Designing a Minibinder Against a Colicin D Immunity Protein Domain

How does a small helical protein grip a surface where carboxylates lie among leucines and aromatic rings? Nonpolar groups favor burial, while charges resist losing their water unless offered a partner. This is the problem posed by our target, a colicin D immunity protein domain-containing protein from Duganella radicis.

Target sequence: MSNQKSDWRERIMRTAFDKFSYLIGLFLRQQLSAQEFSGTFINQFLDEKEPLPEPLFLLLDELFGDADSFTTDQGLLAENPGFYLDEKGLEAKTRDILRRMQMWHTRSQDAVEAMRQFEKIEGVEEQQILDWIAEGRT

Starting binder: NEFERIEKFFESLEGYSPEEVKEALEELAENFPLDTERAKKIAGRAFRDFVQRQGFSYEERKELRKYLREVLKRQ

Backbone model:
């Protein structure tokens, strides 16, 4: 009870997943413009100093390309309809990335919980389960 | 056109190391007007296409993207 609740509270406030999900959420809830979001996301992603789990990194790197493709220049949008994004295009790409981030995150949490339930029954060390999860996330 | 000229610049860098690309990015800013949002977006697109074609690691690509950001900020 307390260990899982404590872990969740700390993760909500401190993980890269939580920080990027929060920023993405602000944009999708229209609390940031596409211009504000794209610039802020690019800087946050490029300046992230902690190693990211590879699946999360690949999703955020894809979103980096989408954010960098955002423009208000109507000439670029008209001349290159498959390359540059207006605000609605960026919203759609961002919503898709968030969904995929959440799916990855949920599967990771389900695996951790399943292993913890197995550990309680079998007496397997929690560290061994966590090591297995970290290996599978790469 | 402007994209094609910048794209050819990056094509000349095929096979360069990440460090050689960084030095070449300074030449990009010296040889092309990059002071408008439009020009920066065109350069960014050409650069992303180039970086994707190279066999750079994710860390190398991230570092190169950071370097381009700093070069473009100076414009």
């Amino acid at each position: 009870m307390s260990n899982q609740k404590s872990d969740w509270r700390e993760r909500i406030m401190r993980t890269a997943f939580d920080k990027f999900s929060y920023l993405i959420g602000l944009f999708l809830r229209q609390q940031l413009s596409a211009q504000e979001f794209s610039g802020t996301f690019i800087n946050q992603f490029l300046d992230e100093k902690e190693p990211l789990p590879e699946p999360l990194f690949l999703l955020l790197d894809e979103l980096f390309g989408d954010a960098d493709s955002f423009t208000t220049d109507q000439g670029l949008l008209a001349e290159n309809p498959g390359f540059y994004l207006d605000e609605k295009g960026l919203e759609a790409k961002t919503r898709d990335i968030l969904r995929r981030m959440q799916m990855w995150h949920t599967r990771s949490q389900d695996a951790v919980e399943a292993m913890r339930q197995f550990e309680k029954i079998e007496g397997v060390e929690e560290q061994q389960i966590l090591d297995w999860i970290a290996e599978g996330r790469t | 056109n402007e994209f094609e000229r910048i794209e050819k610049f990056f094509e000349s860098l095929e096979g360069y190391s990440p460090e050689e690309v960084k030095e070449a990015l300074e030449e990009l800013a010296e040889n092309f007007p990059l002071d408008t949002e439009r020009a920066k977006k065109i350069a960014g697109r050409a650069f992303r296409d180039f970086v994707q074609r190279q066999g750079f690691s994710y860390e190398e690509r991230k570092e190169l993207r950071k370097y381009l950001r700093e070069v473009l900020k100076r414009q």

All structures and binding changes here come from a computational model that judges predicted interfaces, not from measurements. The 75-residue binder meets the target through helices 3 and 4, largely with arginines and lysines. Each mutant is built from and compared with the current lead, initially this starting design.

What happens if we change arginine 48 to glutamine and lysine 66 to glutamate? The mutant is predicted to bind far more weakly. On helix 3, Arg48 pairs with the target's Asp68 and hydrogen-bonds to its Ser69; on helix 4, Lys66 rests against target Leu46. No reliable pose emerges, but a more negative binder plausibly suits this acidic site poorly.

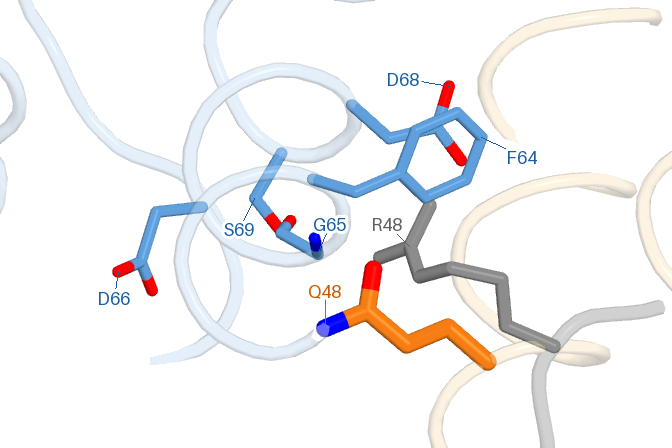
Arginine 48 to glutamine near target Phe64, Asp68 and Ser69, with the old side chain gray, the new orange and target residues blue. Throughout, dashed lines are the polar contacts of just the one model drawn; some don't hold up in repeat predictions, and the text doesn't count them.

How about lysine 41 to tyrosine with arginine 48 to valine? Again, predicted binding is much weaker. Lys41, on helix 3, hydrogen-bonds to the target backbone at Asp68 and Phe70. The mutant cannot be placed confidently, so blaming lost polar contacts remains an inference.

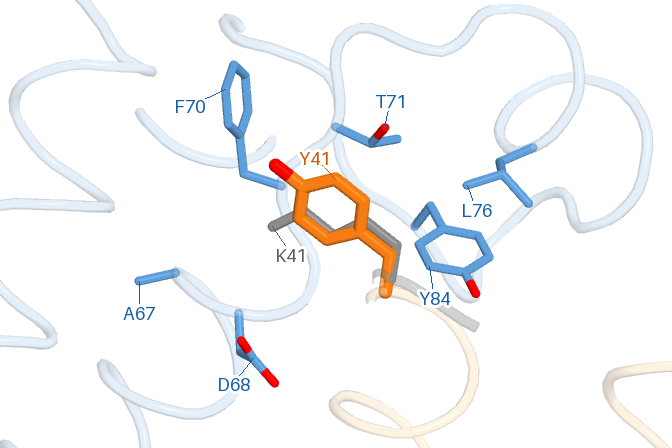
Lysine 41 to tyrosine near target Asp68, Phe70 and Tyr84.

What do tyrosine 58 to leucine and arginine 69 to isoleucine do on helix 4? This mutant is predicted to bind more weakly. Leu58 preserves packing against target Phe57 and Leu58. Ile69 touches target Leu46 and Phe64 but forfeits arginine's bonds to Asn43 and Asp47, perhaps a poor exchange.

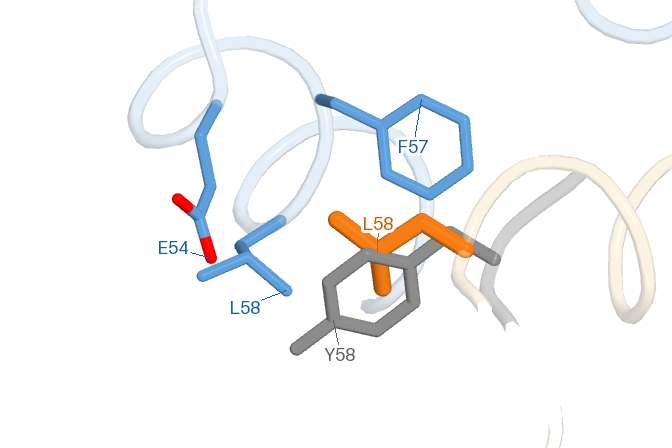
Tyrosine 58 to leucine beside target Glu54, Phe57 and Leu58.

And arginine 38 to isoleucine with lysine 66 to serine? The model expects far weaker binding. Isoleucine cannot reproduce the salt bridges from Arg38, on helix 3, to target Asp73 and Glu79, and serine offers less to lay against target Leu46. Either loss could matter, though there is no trustworthy pose to inspect.

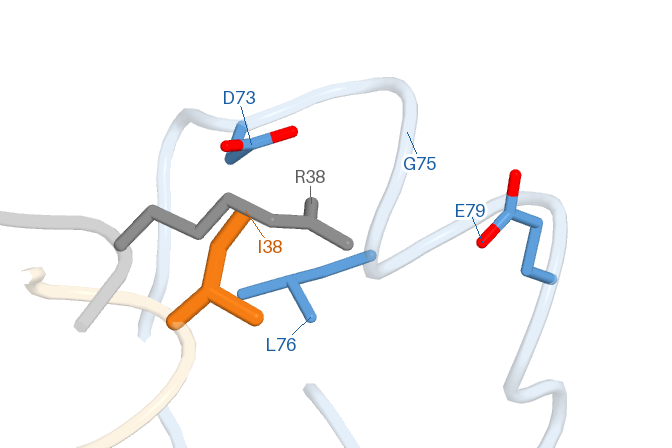
Arginine 38 to isoleucine near target Asp73, Leu76 and Glu79.

What follows from glutamine 52 to lysine with arginine 65 to tyrosine? The mutant is predicted to bind more tightly and becomes the current lead. Gln52, on helix 3, has no steady partner, whereas Lys52 pairs with target Asp61. On helix 4, Tyr65 swaps arginine's salt bridge to that aspartate for a hydrogen bond and touches target Leu46 as well as Phe64. A ring bearing a hydroxyl seems suited to this mixed patch, although the replacements share the credit. Elsewhere, binder Glu37 gains contacts while Arg38 loses its bridge to target Asp73.

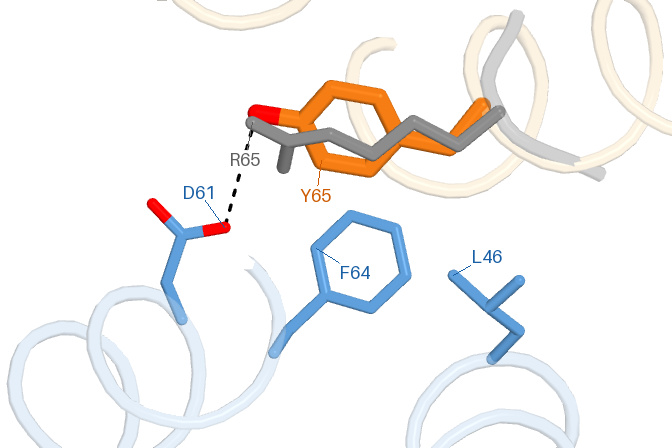
Arginine 65 to tyrosine among target Leu46, Asp61 and Phe64.

Where do phenylalanine 3 to valine and lysine 52 to glutamate take us? To much weaker predicted binding. Helix 1 loses its contact with target Phe83, the bridge from position 52 to target Asp61 disappears, and the pose shifts. Repulsion between carboxylates may contribute.

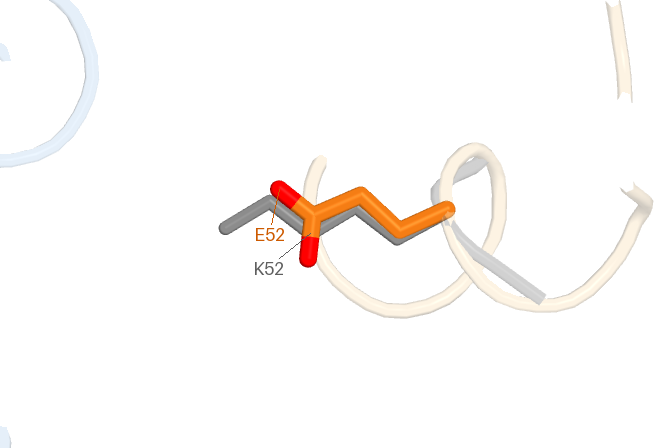
Lysine 52 to glutamate, with the old binder laid onto the new pose.

What of tyrosine 58 to proline with arginine 61 to methionine, both on helix 4? This mutant is predicted to bind more tightly, and both replacements join the current lead. Pro58 and Met61 still lie against target Phe57, while bonds to target Glu54 and Asp61 vanish. Binder Arg45 gains a hydrogen bond to the target backbone at Phe83. Nonpolar cover may suit Phe57, and proline is often comfortable near the start of a helix.

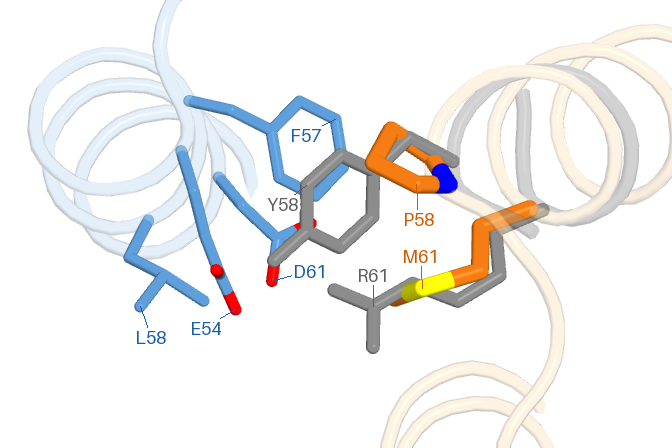
Tyrosine 58 to proline and arginine 61 to methionine near target Glu54, Phe57 and Asp61.

How does helix 3 take glutamate 37 to alanine with arginine 48 to isoleucine? Binding is predicted to weaken. Ala37 escapes the like charge of target Asp73 but loses contact with Thr71 and Leu76. Arg48 now bonds to both the side chain and backbone of target Asp61; isoleucine only packs against target Phe64 and Asp68, which may not compensate.

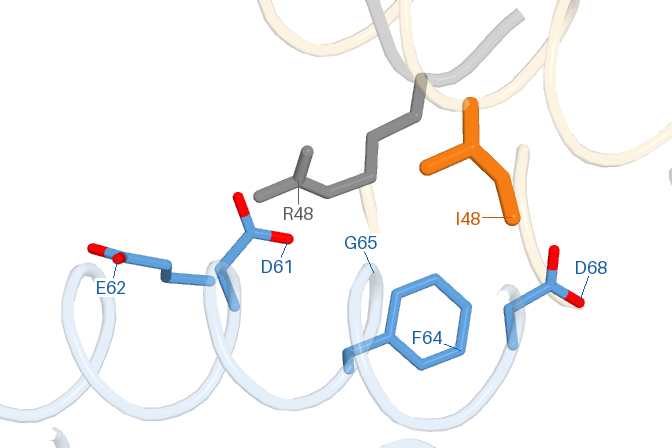
Arginine 48 to isoleucine near target Asp61, Phe64 and Asp68.

What if we change proline 58 to tyrosine and tyrosine 65 to phenylalanine? The mutant is predicted to bind far more weakly. Tyr58 regains its hydrogen bond to target Glu54, while Phe65 keeps its packing but cannot hydrogen-bond to target Asp61. Binder Glu37 also disengages. The missing hydroxyl is a suspect, though this pair does not isolate it.

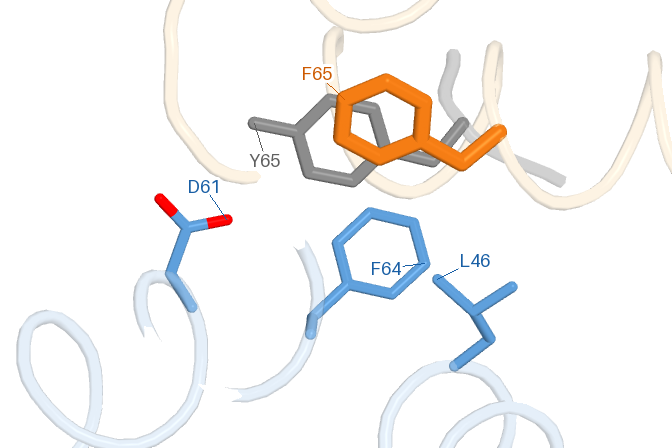
Tyrosine 65 to phenylalanine among target Leu46, Asp61 and Phe64.

How do arginine 45 to methionine and tyrosine 65 to leucine fare? Computed binding falls sharply. Met45, on helix 3, touches target Ser69, Phe83 and Tyr84 without arginine's hydrogen bonds, and Leu65 retains packing without the bond to target Asp61. Nonpolar contact alone appears insufficient at one or both positions.

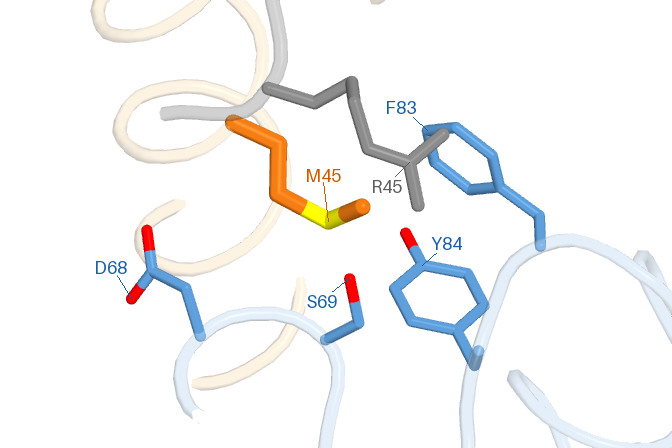
Arginine 45 to methionine beside target Ser69, Phe83 and Tyr84.

What would you expect from arginine 48 to glutamine with arginine 69 to phenylalanine? The prediction is weaker binding. Gln48 still hydrogen-bonds to target Asp61 but cannot form a salt bridge. Phe69 extends the packing from target Ile42 to Leu46 and Phe64, apparently too little to offset the lost charge.

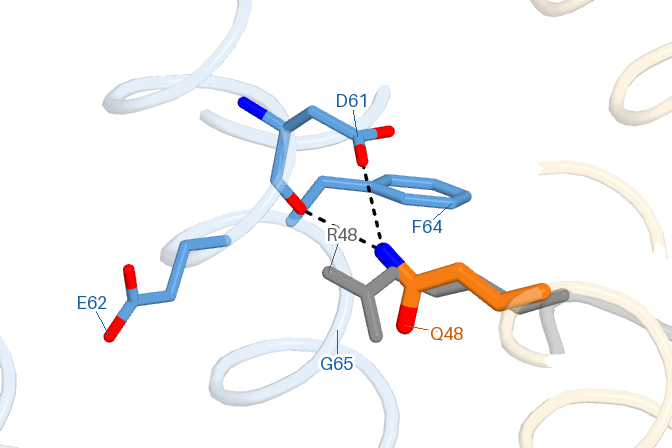
Arginine 48 to glutamine near target Asp61, Phe64 and Gly65.

And arginine 38 to tyrosine with lysine 62 to arginine? This mutant is predicted to bind much more weakly. Tyr38 loses the salt bridge to target Glu79 and only grazes Leu76. On helix 4, Arg62 keeps lysine's contacts with target Phe45, Leu46, Glu48 and Phe57 and adds a hydrogen bond to the Phe45 backbone, so suspicion falls on position 38.

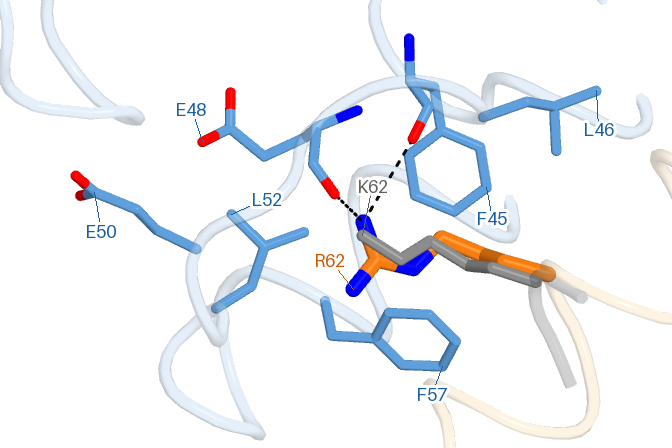
Lysine 62 to arginine near target Phe45, Leu46, Glu48 and Phe57.

What if lysine 62 to arginine comes instead with glutamate 37 to leucine? Predicted binding stays about level, and the current lead stands. Leu37 gives up the hydrogen bond to target Thr71 but lies against Asp73 and Leu76 without charge repulsion, possibly an even trade. Arg62 behaves as before, strengthening the case that Tyr38 causes the previous loss.

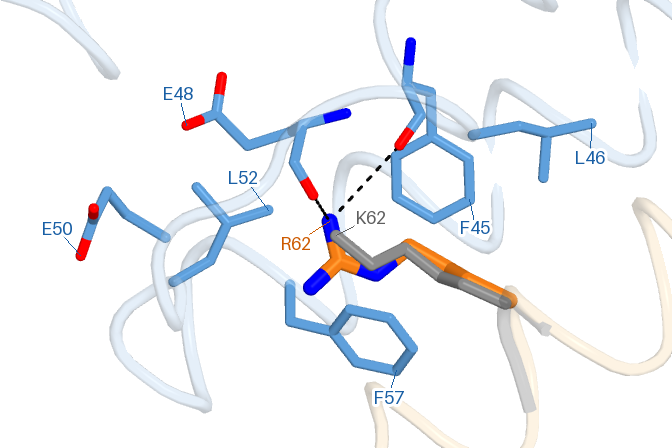
Lysine 62 to arginine in this mutant, beside target Phe45, Glu48 and Phe57.

How about tyrosine 16 to lysine with arginine 69 to phenylalanine? The model sees little difference, and neither is kept. Position 16, in a loop, has no lasting target contact either way. Phe69 reaches beyond target Ile42 to Leu46, Phe64 and Asp68 and seems tolerated, pointing to Gln48 as the liability in their earlier pairing.

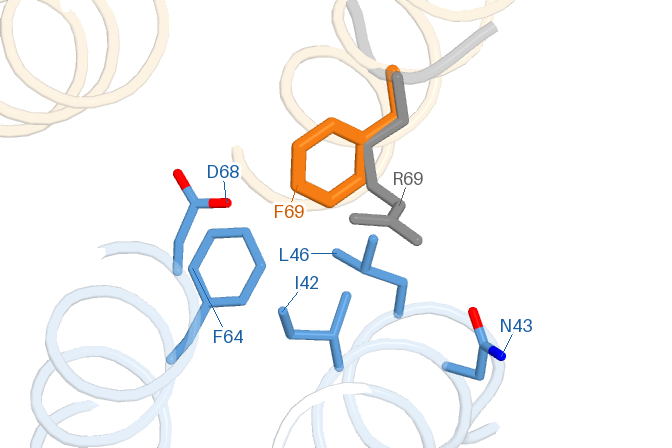
Arginine 69 to phenylalanine among target Ile42, Leu46, Phe64 and Asp68.

What comes of lysine 52 to arginine with proline 58 to tyrosine? The mutant is predicted to bind about as tightly, leaving the current lead in place. Lys52 by now only brushes target Asp61, whereas Arg52 forms a salt bridge and a backbone hydrogen bond there. Tyr58 bonds to target Glu54. Unless Arg52 masks a cost, Tyr58 is acceptable, which implicates Phe65 in the earlier drop.

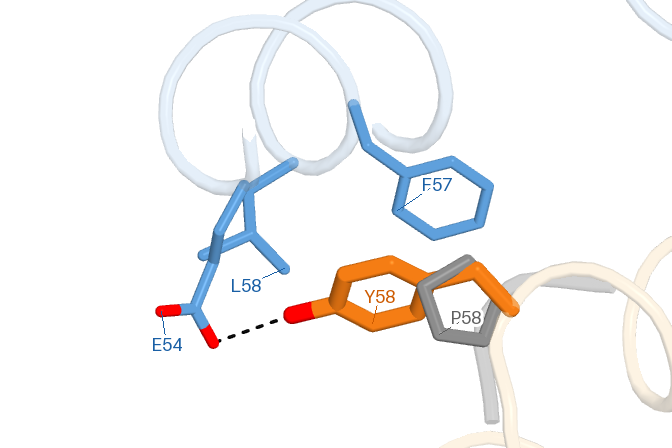
Proline 58 to tyrosine beside target Glu54, Phe57 and Leu58.

What happens with tyrosine 65 to glycine and arginine 69 to lysine? Far weaker binding is predicted. Gly65 scarcely reaches target Leu46 and abandons Phe64 and Asp61, while Lys69 merely skims target Ile42 and Leu46. Glycine may also loosen the helix.

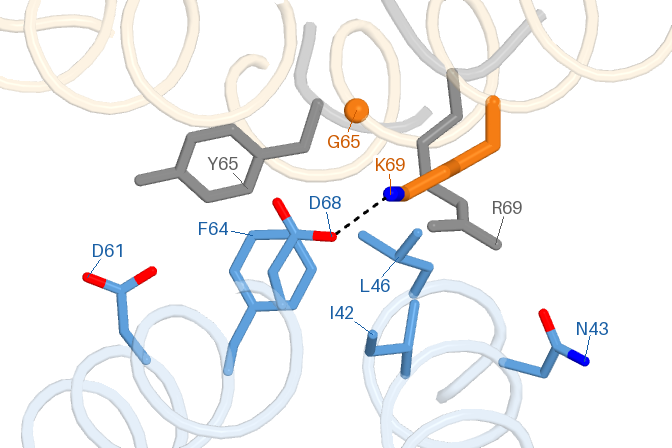
Tyrosine 65 to glycine and arginine 69 to lysine near target Ile42, Leu46, Asp61 and Phe64.

And tyrosine 65 to arginine with lysine 66 to glutamate? This mutant, too, is predicted to bind far more weakly. Arg65 keeps the packing and pairs with target Asp61, so its contacts do not explain the drop. Glu66, however, loses lysine's salt bridge to target Asp47 and may repel it.

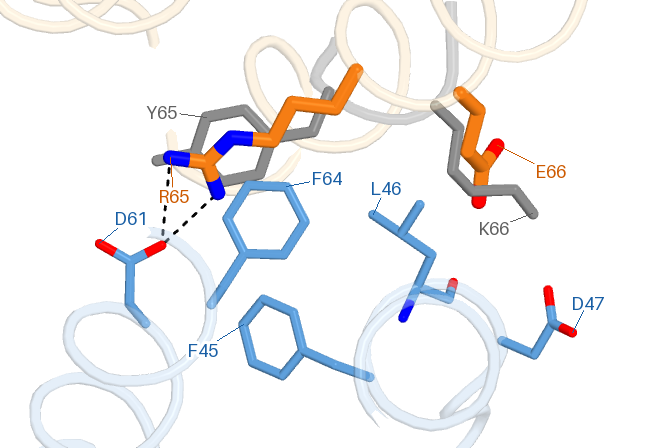
Tyrosine 65 to arginine and lysine 66 to glutamate near target Leu46, Asp47, Asp61 and Phe64.

What about phenylalanine 3 to leucine with lysine 41 to phenylalanine? Modelled binding is essentially unchanged, and neither is carried forward. Leu3 lets go of target Phe83, and Phe41 trades hydrogen bonds to the target backbone for contact with Ser69, still touching Tyr84. New bonds from Arg48 to target Ser69 and from Arg69 to target Asp68 may compensate.

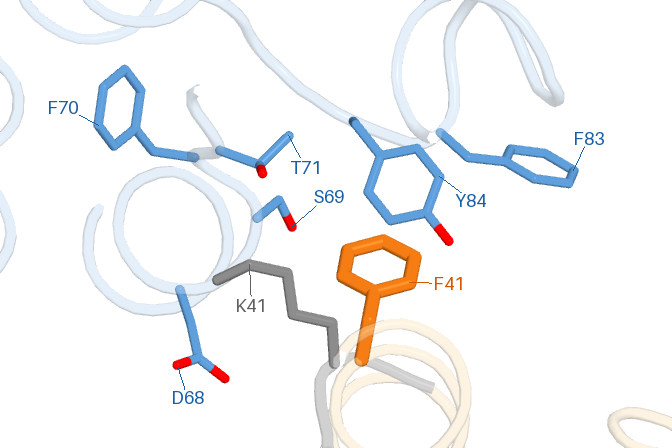
Lysine 41 to phenylalanine near target Asp68, Ser69, Phe70 and Tyr84.

The best design therefore carries glutamine 52 to lysine, tyrosine 58 to proline, arginine 61 to methionine and arginine 65 to tyrosine. It is predicted to bind far more tightly than the start, through a confidently modelled interface.

Final binder: NEFERIEKFFESLEGYSPEEVKEALEELAENFPLDTERAKKIAGRAFRDFVKRQGFSPEEMKELYKYLREVLKRQ

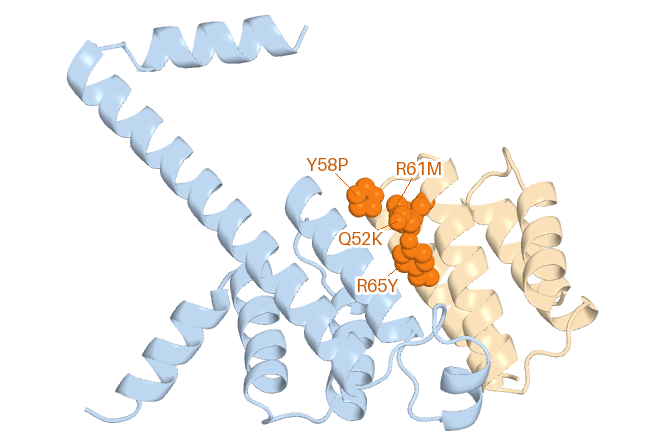
The final complex, with the target pale blue, the binder pale orange and side chains that differ from the start as orange spheres.

So what does this target want? Because replacements come in pairs, each assignment is an inference. The predictions favor tyrosine at binder position 65, with its ring against target Leu46 and Phe64 and its hydroxyl at Asp61. Around it they favor positive partners for the target's carboxylates: Arg38 for Glu79, Arg48 for Asp61 and probably Lys66 for Asp47. Binder Arg45 adds hydrogen bonds, lysine or arginine at 62 combines packing with bonds to the target backbone, and Pro58 with Met61 covers target Phe57.

Binder positions 41 and 69 can accept phenylalanine, and 37 leucine, without evident gain. The predictions disfavor glutamate at 52 or 66, uncharged side chains at 38 or 48, and giving up tyrosine at 65, even for a side chain that packs in the same place.